Engineer: The target is a bacterial DUF1499 domain-containing protein.

Target sequence: MIFAGKRPNSLGVRDGKLASCPKSPNCVSSQSTDAVHKITPLTYTSTPEQALADIKSVIQSLPRTKIITESNDYLYAEFKSALMGFVDDVEFYVDRNANVIHVRSASRLGQSDLGVNRQRVETIRTKLNEIQQNRR

Starting minibinder: QSEAEKRAERLEMIHALNVDIQKMKDVIKANEIEGSKKAKKMVKITKGFLPMFQKMLKKTKAQL

Predicted complex (target, then binder):
């Protein structure tokens, strides 16, 4: 809709990396090193394929989400804001060498997100850990 | 629905309102700078919605 913005062309993985964050603080990335944008990558105790499937299940349990791209090592979803339909893009990429899942969560529009992108990733981390603990 | 659950819902709504209100303010500022015909229309539309959500925010805070 009007506030959805355009889906960025920068989505996806190139040479083992998700896109960098822009200068605006409405982006977090586990591959960023600066304090504004950095966030810890996701860890898992299952296979990485099962971890991505669990992340997908977590996303589908959250409101106003849509899975857009899904592969063996990559997952991309859109999250819409409750009121005006602003879109945040959330990506997950399996790094088999480091045994982590890298994550990027970024708003299409605006400057300040009041911590929403960081909070979203931490919510997903918590729910993923719960799913993986309950398997044991 | 418990009183604690109602309060939690109101706090979540306040957060959602604050986020979208801030994003609308950012949209207005960016489009006022751009100044194109399309940007001016976006400013007008966004300015039309903004007071309604600011009023909703004030009302929801008063219910805490």
């Amino acid at each position: 809709m009007i506030f959805a913005g355009k889906r960025p062309n920068s989505l996806g993985v190139r040479d083992g990396k998700l896109a960098s964050c822009p200068k605006s603080p409405n982006c977090v990335s586990s591959q960023s090193t600066d304090a504004v944008h950095k966030i810890t990558p996701l860890t898992y105790t299952s296979t990485p394929e099962q971890a991505l499937a669990d992340i997908k299940s977590v996303i589908q349990s959250l409101p106003r989400t849509k899975i857009i791209t899904e592969s063996n090592d990559y997952l991309y979803a859109e999250f819409k804001s409750a009121l005006m339909g602003f879109v945040d893009d959330v990506e997950f990429y399996v790094d088999r060498n480091a045994n982590v899942i890298h994550v990027r969560s970024a708003s299409r529009l605006g400057q300040s997100d009041l911590g929403v992108n960081r909070q979203r990733v931490e919510t997903i981390r918590t729910k993923l850990n719960e799913i993986q603990q309950n398997r044991r | 629905q418990s009183e604690a659950e109602k309060r939690a819902e109101r706090l979540e709504m306040i957060h959602a309102l604050n986020v979208d209100i801030q994003k609308m303010k950012d949209v207005i500022k960016a489009n006022e700078i751009e100044g194109s015909k399309k940007a001016k229309k976006m400013v007008k539309i966004t300015k039309g919605f903004l007071p309604m959500f600011q009023k909703m925010l004030k009302k929801t805070k008063a219910q805490l």

Analyst: All structures and binding outcomes here are computed predictions, not measurements.

Engineer: Binder Ala16, in helix 1, grazes target Ala82 and Leu83. Is Ala16 to Ile predicted to strengthen or weaken binding?

Analyst: Neither; predicted binding stays about the same. Ile packs against both loop residues, but the added nonpolar contact apparently offers little net gain. Ala16 stays.

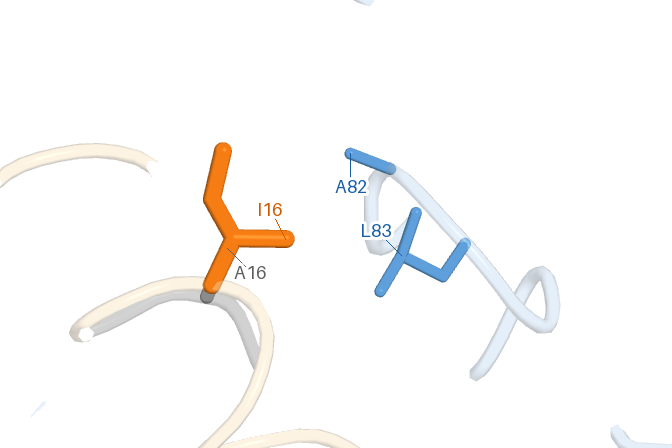
Binder Ala16 to Ile beside target Ala82 and Leu83, with the old side chain gray, the new one orange and target residues blue. Here and below, any dashes link polar atoms that lie close in one sampled model; the text counts only contacts that most of the models share.

Engineer: Binder Phe49, in helix 2, rests on target Met84. Does Phe49 to Arg make the binder less effective?

Analyst: No, it is predicted to be about equally effective. Arg only brushes target Ile2, Phe3 and Met84, which suggests the ring's packing is dispensable in this design. Phe49 stays.

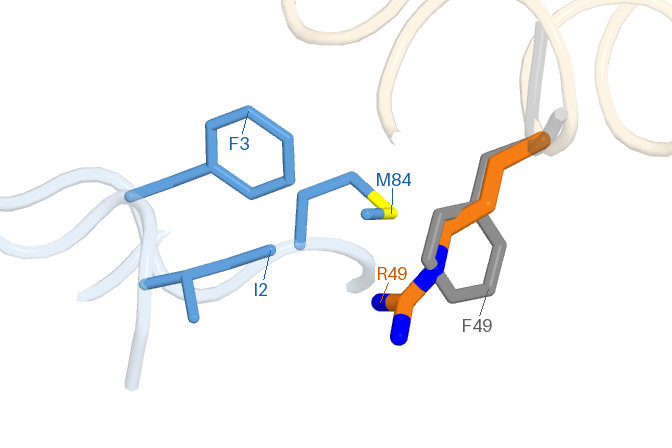
Binder Phe49 to Arg, with target Ile2, Phe3 and Met84.

Engineer: In helix 1, binder Asp20 hydrogen-bonds to target Ser81 and the backbone of Leu83 and Met84, and packs against Met84 and Phe86. True or false: Asp20 to Glu would favor binding.

Analyst: True, by prediction, and this becomes the best design so far. Glu keeps those hydrogen bonds, adds one to the backbone of target Ala82, and shifts its packing to Ser81 and Leu83. Its extra methylene probably lets the carboxylate settle more fully against the loop's backbone.

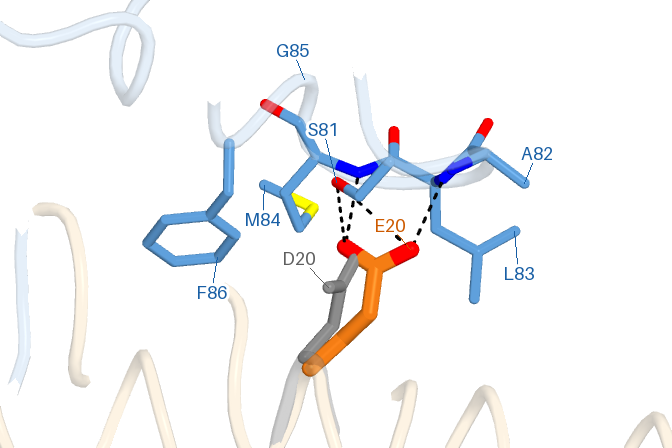
Binder Asp20 to Glu, with target Ser81 through Phe86.

Engineer: Binder Glu20 now holds target Ser81 and that loop backbone. Is Glu20 to Phe harmful or helpful to the complex?

Analyst: Very harmful in the prediction, so Glu20 stays. The pose is too uncertain to describe new contacts. Phe cannot make the carboxylate's hydrogen bonds, and its ring may be too bulky for the site.

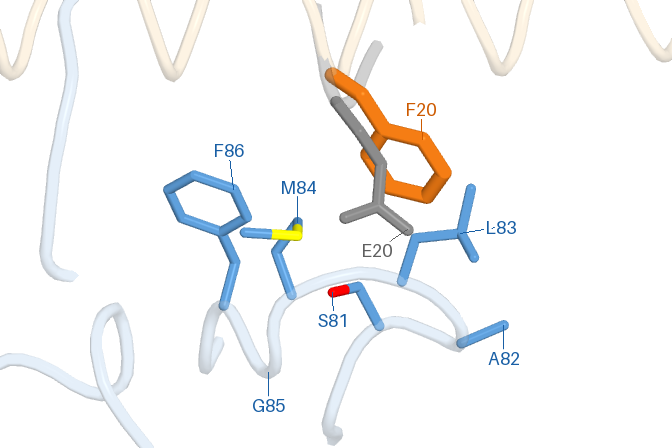
Binder Glu20 to Phe, with target Ser81 through Phe86.

Engineer: Binder Ile33, in helix 1, has no consistent contact with the target. Should I prioritize Ile33 to Lys when choosing binders to make?

Analyst: No particular reason; expected binding is essentially unchanged. Lys finds no steady partner either, probably because the position lies outside the interface. Ile33 stays.

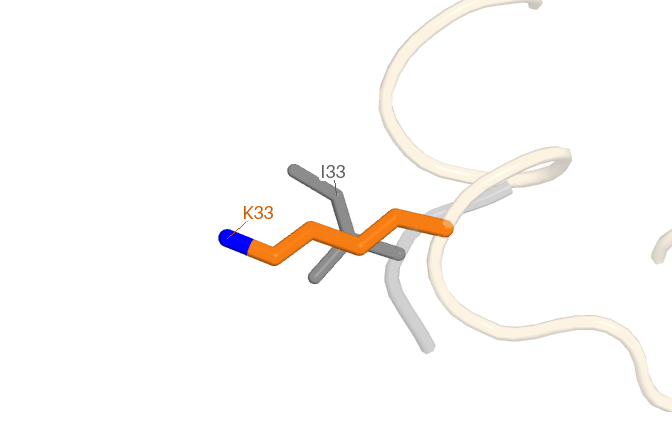
Binder Ile33 to Lys, with no target residue close enough to draw.

Engineer: Binder Glu20 bonds to target Ser81 and the adjoining loop, while binder Ile45, in helix 2, leans on target Ile2. Would Glu20 to Pro together with Ile45 to Leu strengthen or weaken binding?

Analyst: The pair is predicted to weaken it greatly, and neither mutation is kept. Pro20 packs against target Leu83 but loses the hydrogen bonds. Leu45 still meets Ile2, while binder Met24 gains target Phe3 and binder Phe49 gains Ile2. Proline is the likelier culprit, since it removes the carboxylate and can distort a helix, but this variant does not separate the mutations.

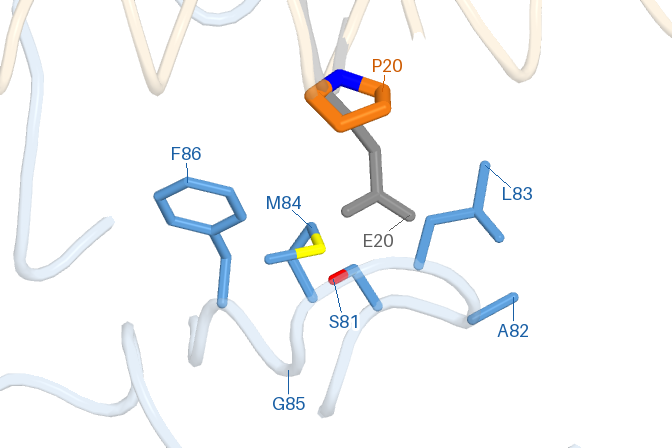
Binder Glu20 to Pro, with target Ser81 through Phe86.

Engineer: Binder Phe53, in helix 2, lies against target Leu83 and Met84. Does Phe53 to Tyr make the binder less effective?

Analyst: No, modelled binding is about the same. Tyr covers the same residues, and its hydroxyl seems to add nothing useful. The mutation is not kept.

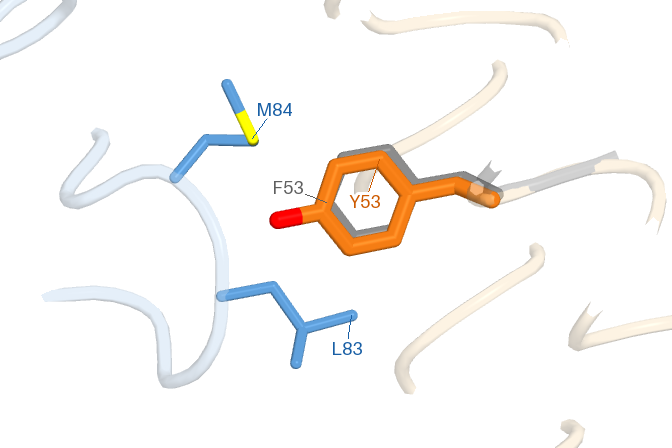
Binder Phe53 to Tyr, with target Leu83 and Met84.

Engineer: In the best design so far, binder His15 in helix 1 only skims target Leu114, Val116 and Gln119. True or false: His15 to Phe would favor binding.

Analyst: True; predicted binding improves, and Phe15 is carried forward. It packs against those same residues. A larger, nonpolar ring probably suits the hydrophobic surface of Leu114 and Val116 better than the polar imidazole does.

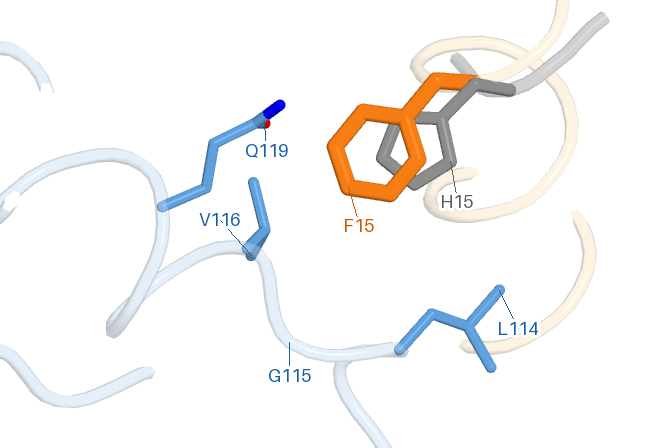
Binder His15 to Phe, with target Leu114, Gly115, Val116 and Gln119.

Engineer: Binder Met24, in helix 1, sits against target Met84 and Phe86. Is Met24 to Leu harmful or helpful?

Analyst: Neither; it is predicted to be roughly neutral, so this variant is not adopted. Leu keeps those contacts, and both it and binder Phe49 pick up target Phe3. The extra contacts alone do not account for the outcome.

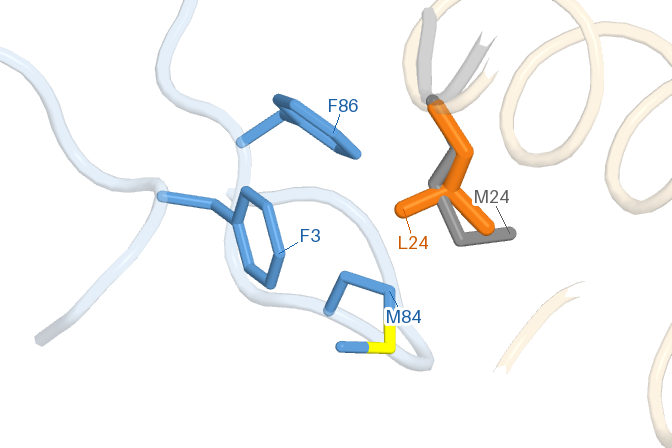
Binder Met24 to Leu, with target Phe3, Met84 and Phe86.

Engineer: Binder Leu11, in helix 1, makes no lasting target contact. Should I prioritize Leu11 to Lys?

Analyst: No particular reason; computed binding hardly moves. Lys does not engage the target either, so its charge presumably has little to act on. Leu11 stays.

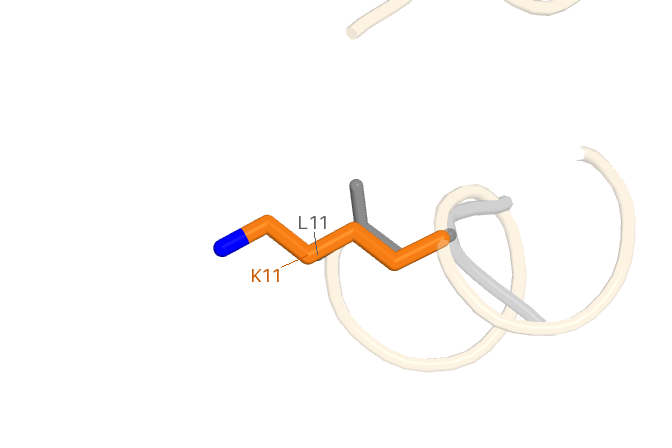
Binder Leu11 to Lys, with no target residue near enough to show.

Engineer: Binder Lys23, in helix 1, forms a salt bridge with target Asp88, hydrogen-bonds to Ser107 and lies along Phe86. Is Lys23 to His predicted to strengthen or weaken binding?

Analyst: It is predicted to weaken it, so Lys23 stays. His retains the Phe86 packing but loses both polar interactions. Being shorter and mostly uncharged at neutral pH, it is probably a poor substitute for lysine's amine.

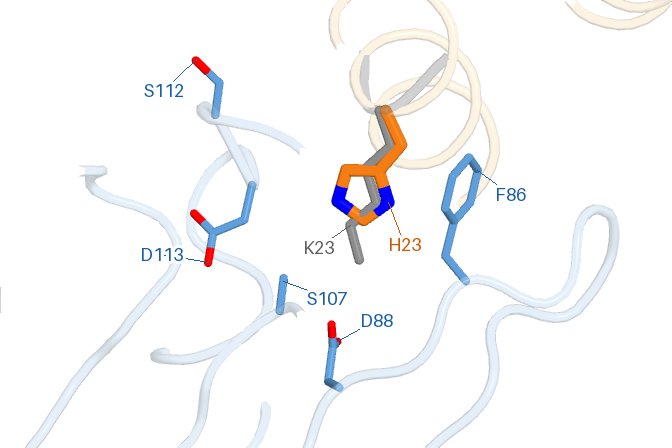
Binder Lys23 to His, with target Phe86, Asp88, Ser107, Ser112 and Asp113.

Engineer: Binder Met56, in helix 2, lightly touches target Leu83. Does Met56 to Ile render the binder less effective?

Analyst: No, it is expected to bind about equally well. Ile has no steady target contact, suggesting that the light touch contributes little here. Met56 stays.

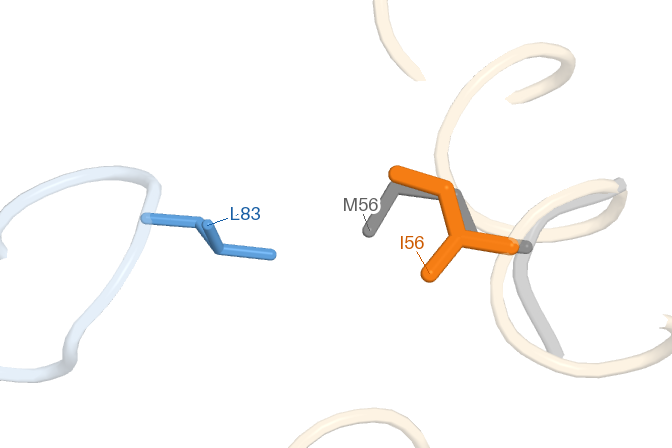
Binder Met56 to Ile, with target Leu83.

Engineer: Binder Val19, in helix 1, nestles against target Leu114 and Val116. True or false: relative to the best design so far, Val19 to Met would favor binding.

Analyst: False; it is predicted to disfavor binding strongly, and Val19 stays. Met keeps Val116 but loses Leu114, while binder Leu17 gains target Leu83. The longer side chain may fit badly where compact valine sits and nudge the helix, though the contacts only partly explain so large a drop.

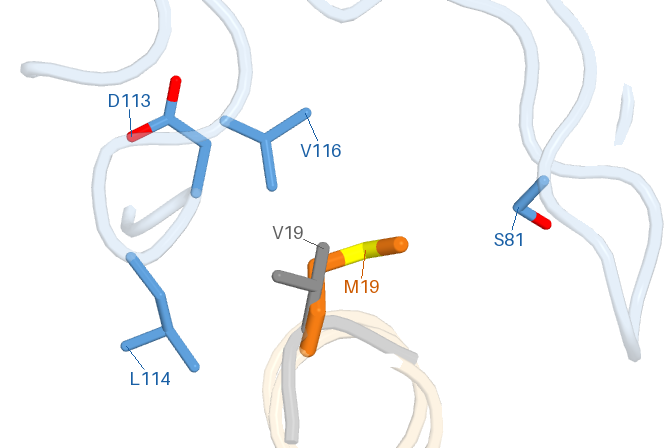
Binder Val19 to Met, with target Ser81, Asp113, Leu114 and Val116.

Engineer: Binder Met24 contacts target Met84 and Phe86, and binder Phe53 contacts target Leu83 and Met84. Is combining Met24 to Leu with Phe53 to Leu harmful or helpful?

Analyst: Helpful, according to the prediction, and both are carried forward. Each leucine keeps its predecessor's partners. Binder Leu24 and Phe49 gain target Phe3, and binder Met56 now packs against target Leu83. Met24 to Leu alone is neutral, so the gain comes either from Leu53 or from the pairing; no variant isolates Leu53. The leucines may let both helices settle more snugly on this hydrophobic patch.

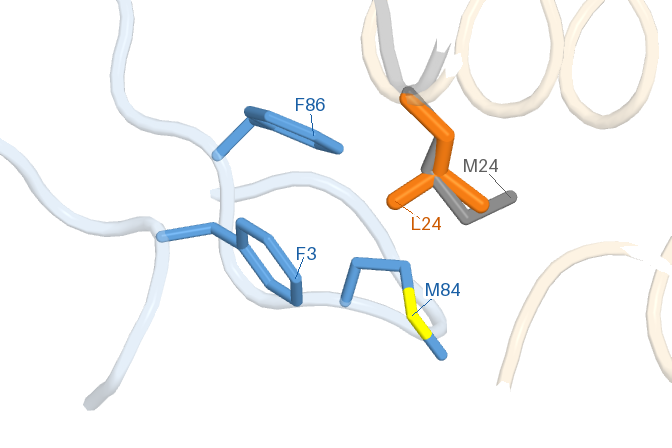
Binder Met24 to Leu, with target Phe3, Met84 and Phe86.

Engineer: Binder Lys29, in helix 1, has no regular partner on the target. Should I prioritize Lys29 to Ile?

Analyst: No particular reason; predicted binding is much the same. Ile also lacks a partner, which likely explains why removing the charge matters so little. Lys29 stays.

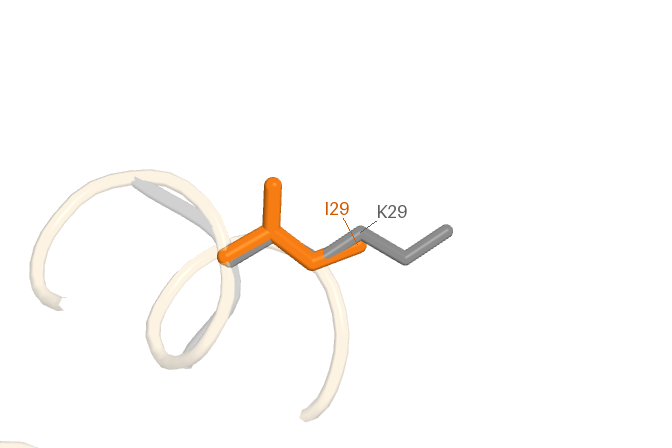
Binder Lys29 to Ile, with no target residue close enough to draw.

Engineer: Binder Ile45, in helix 2, now only grazes target Ile2. Is Ile45 to Val predicted to strengthen or weaken binding?

Analyst: Neither; predicted binding stays about level. Val grazes Ile2 too, and so marginal a contact probably tolerates a smaller side chain. Ile45 stays.

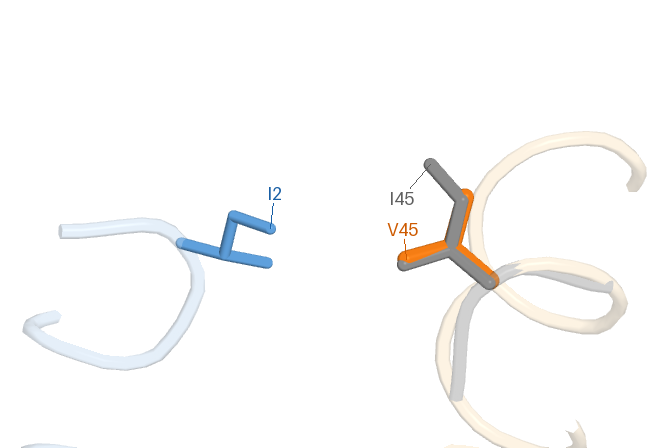
Binder Ile45 to Val, with target Ile2.

Engineer: Which design is best overall?

Analyst: The one carrying His15 to Phe, Asp20 to Glu, Met24 to Leu and Phe53 to Leu. It is predicted to bind far better than the start, with a confidently modelled interface.

Final sequence: QSEAEKRAERLEMIFALNVEIQKLKDVIKANEIEGSKKAKKMVKITKGFLPMLQKMLKKTKAQL

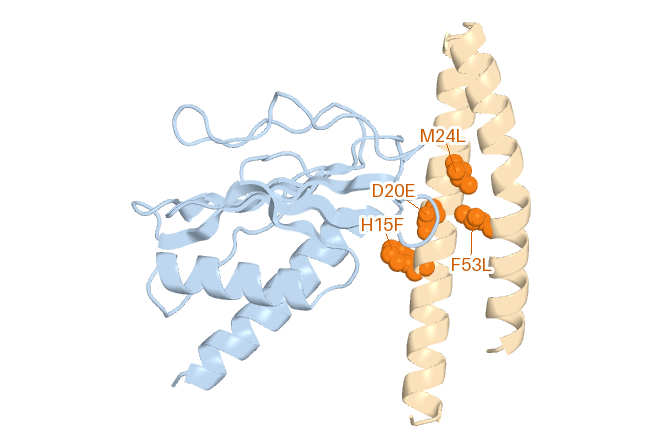
The whole final complex, with the target pale blue, the binder pale orange and side chains that differ from the start as orange spheres.

Engineer: What does this target want from a binder?

Analyst: The predictions favor polar anchors on helix 1, flanked by well-fitted nonpolar side chains. Binder Glu20 holds target Ser81 and the backbone from Ala82 to Met84, while binder Lys23 reaches target Asp88 and Ser107. Binder Asp26 bonds to the backbone of target Gln111 and Ser112, though no variant tests its importance.

Against target Leu114 and Val116, the predictions favor aromatic Phe at binder position 15 and compact Val at 19. Against target Phe3, Leu83, Met84 and Phe86, they favor leucines at binder positions 24 and 53 together. The single mutations tried at 11, 16, 29, 33, 45, 49 and 56 make little predicted difference. The changes to avoid, on these predictions, are trading the carboxylate at 20 for Phe or probably Pro, replacing Lys23 with His, and lengthening Val19 to Met.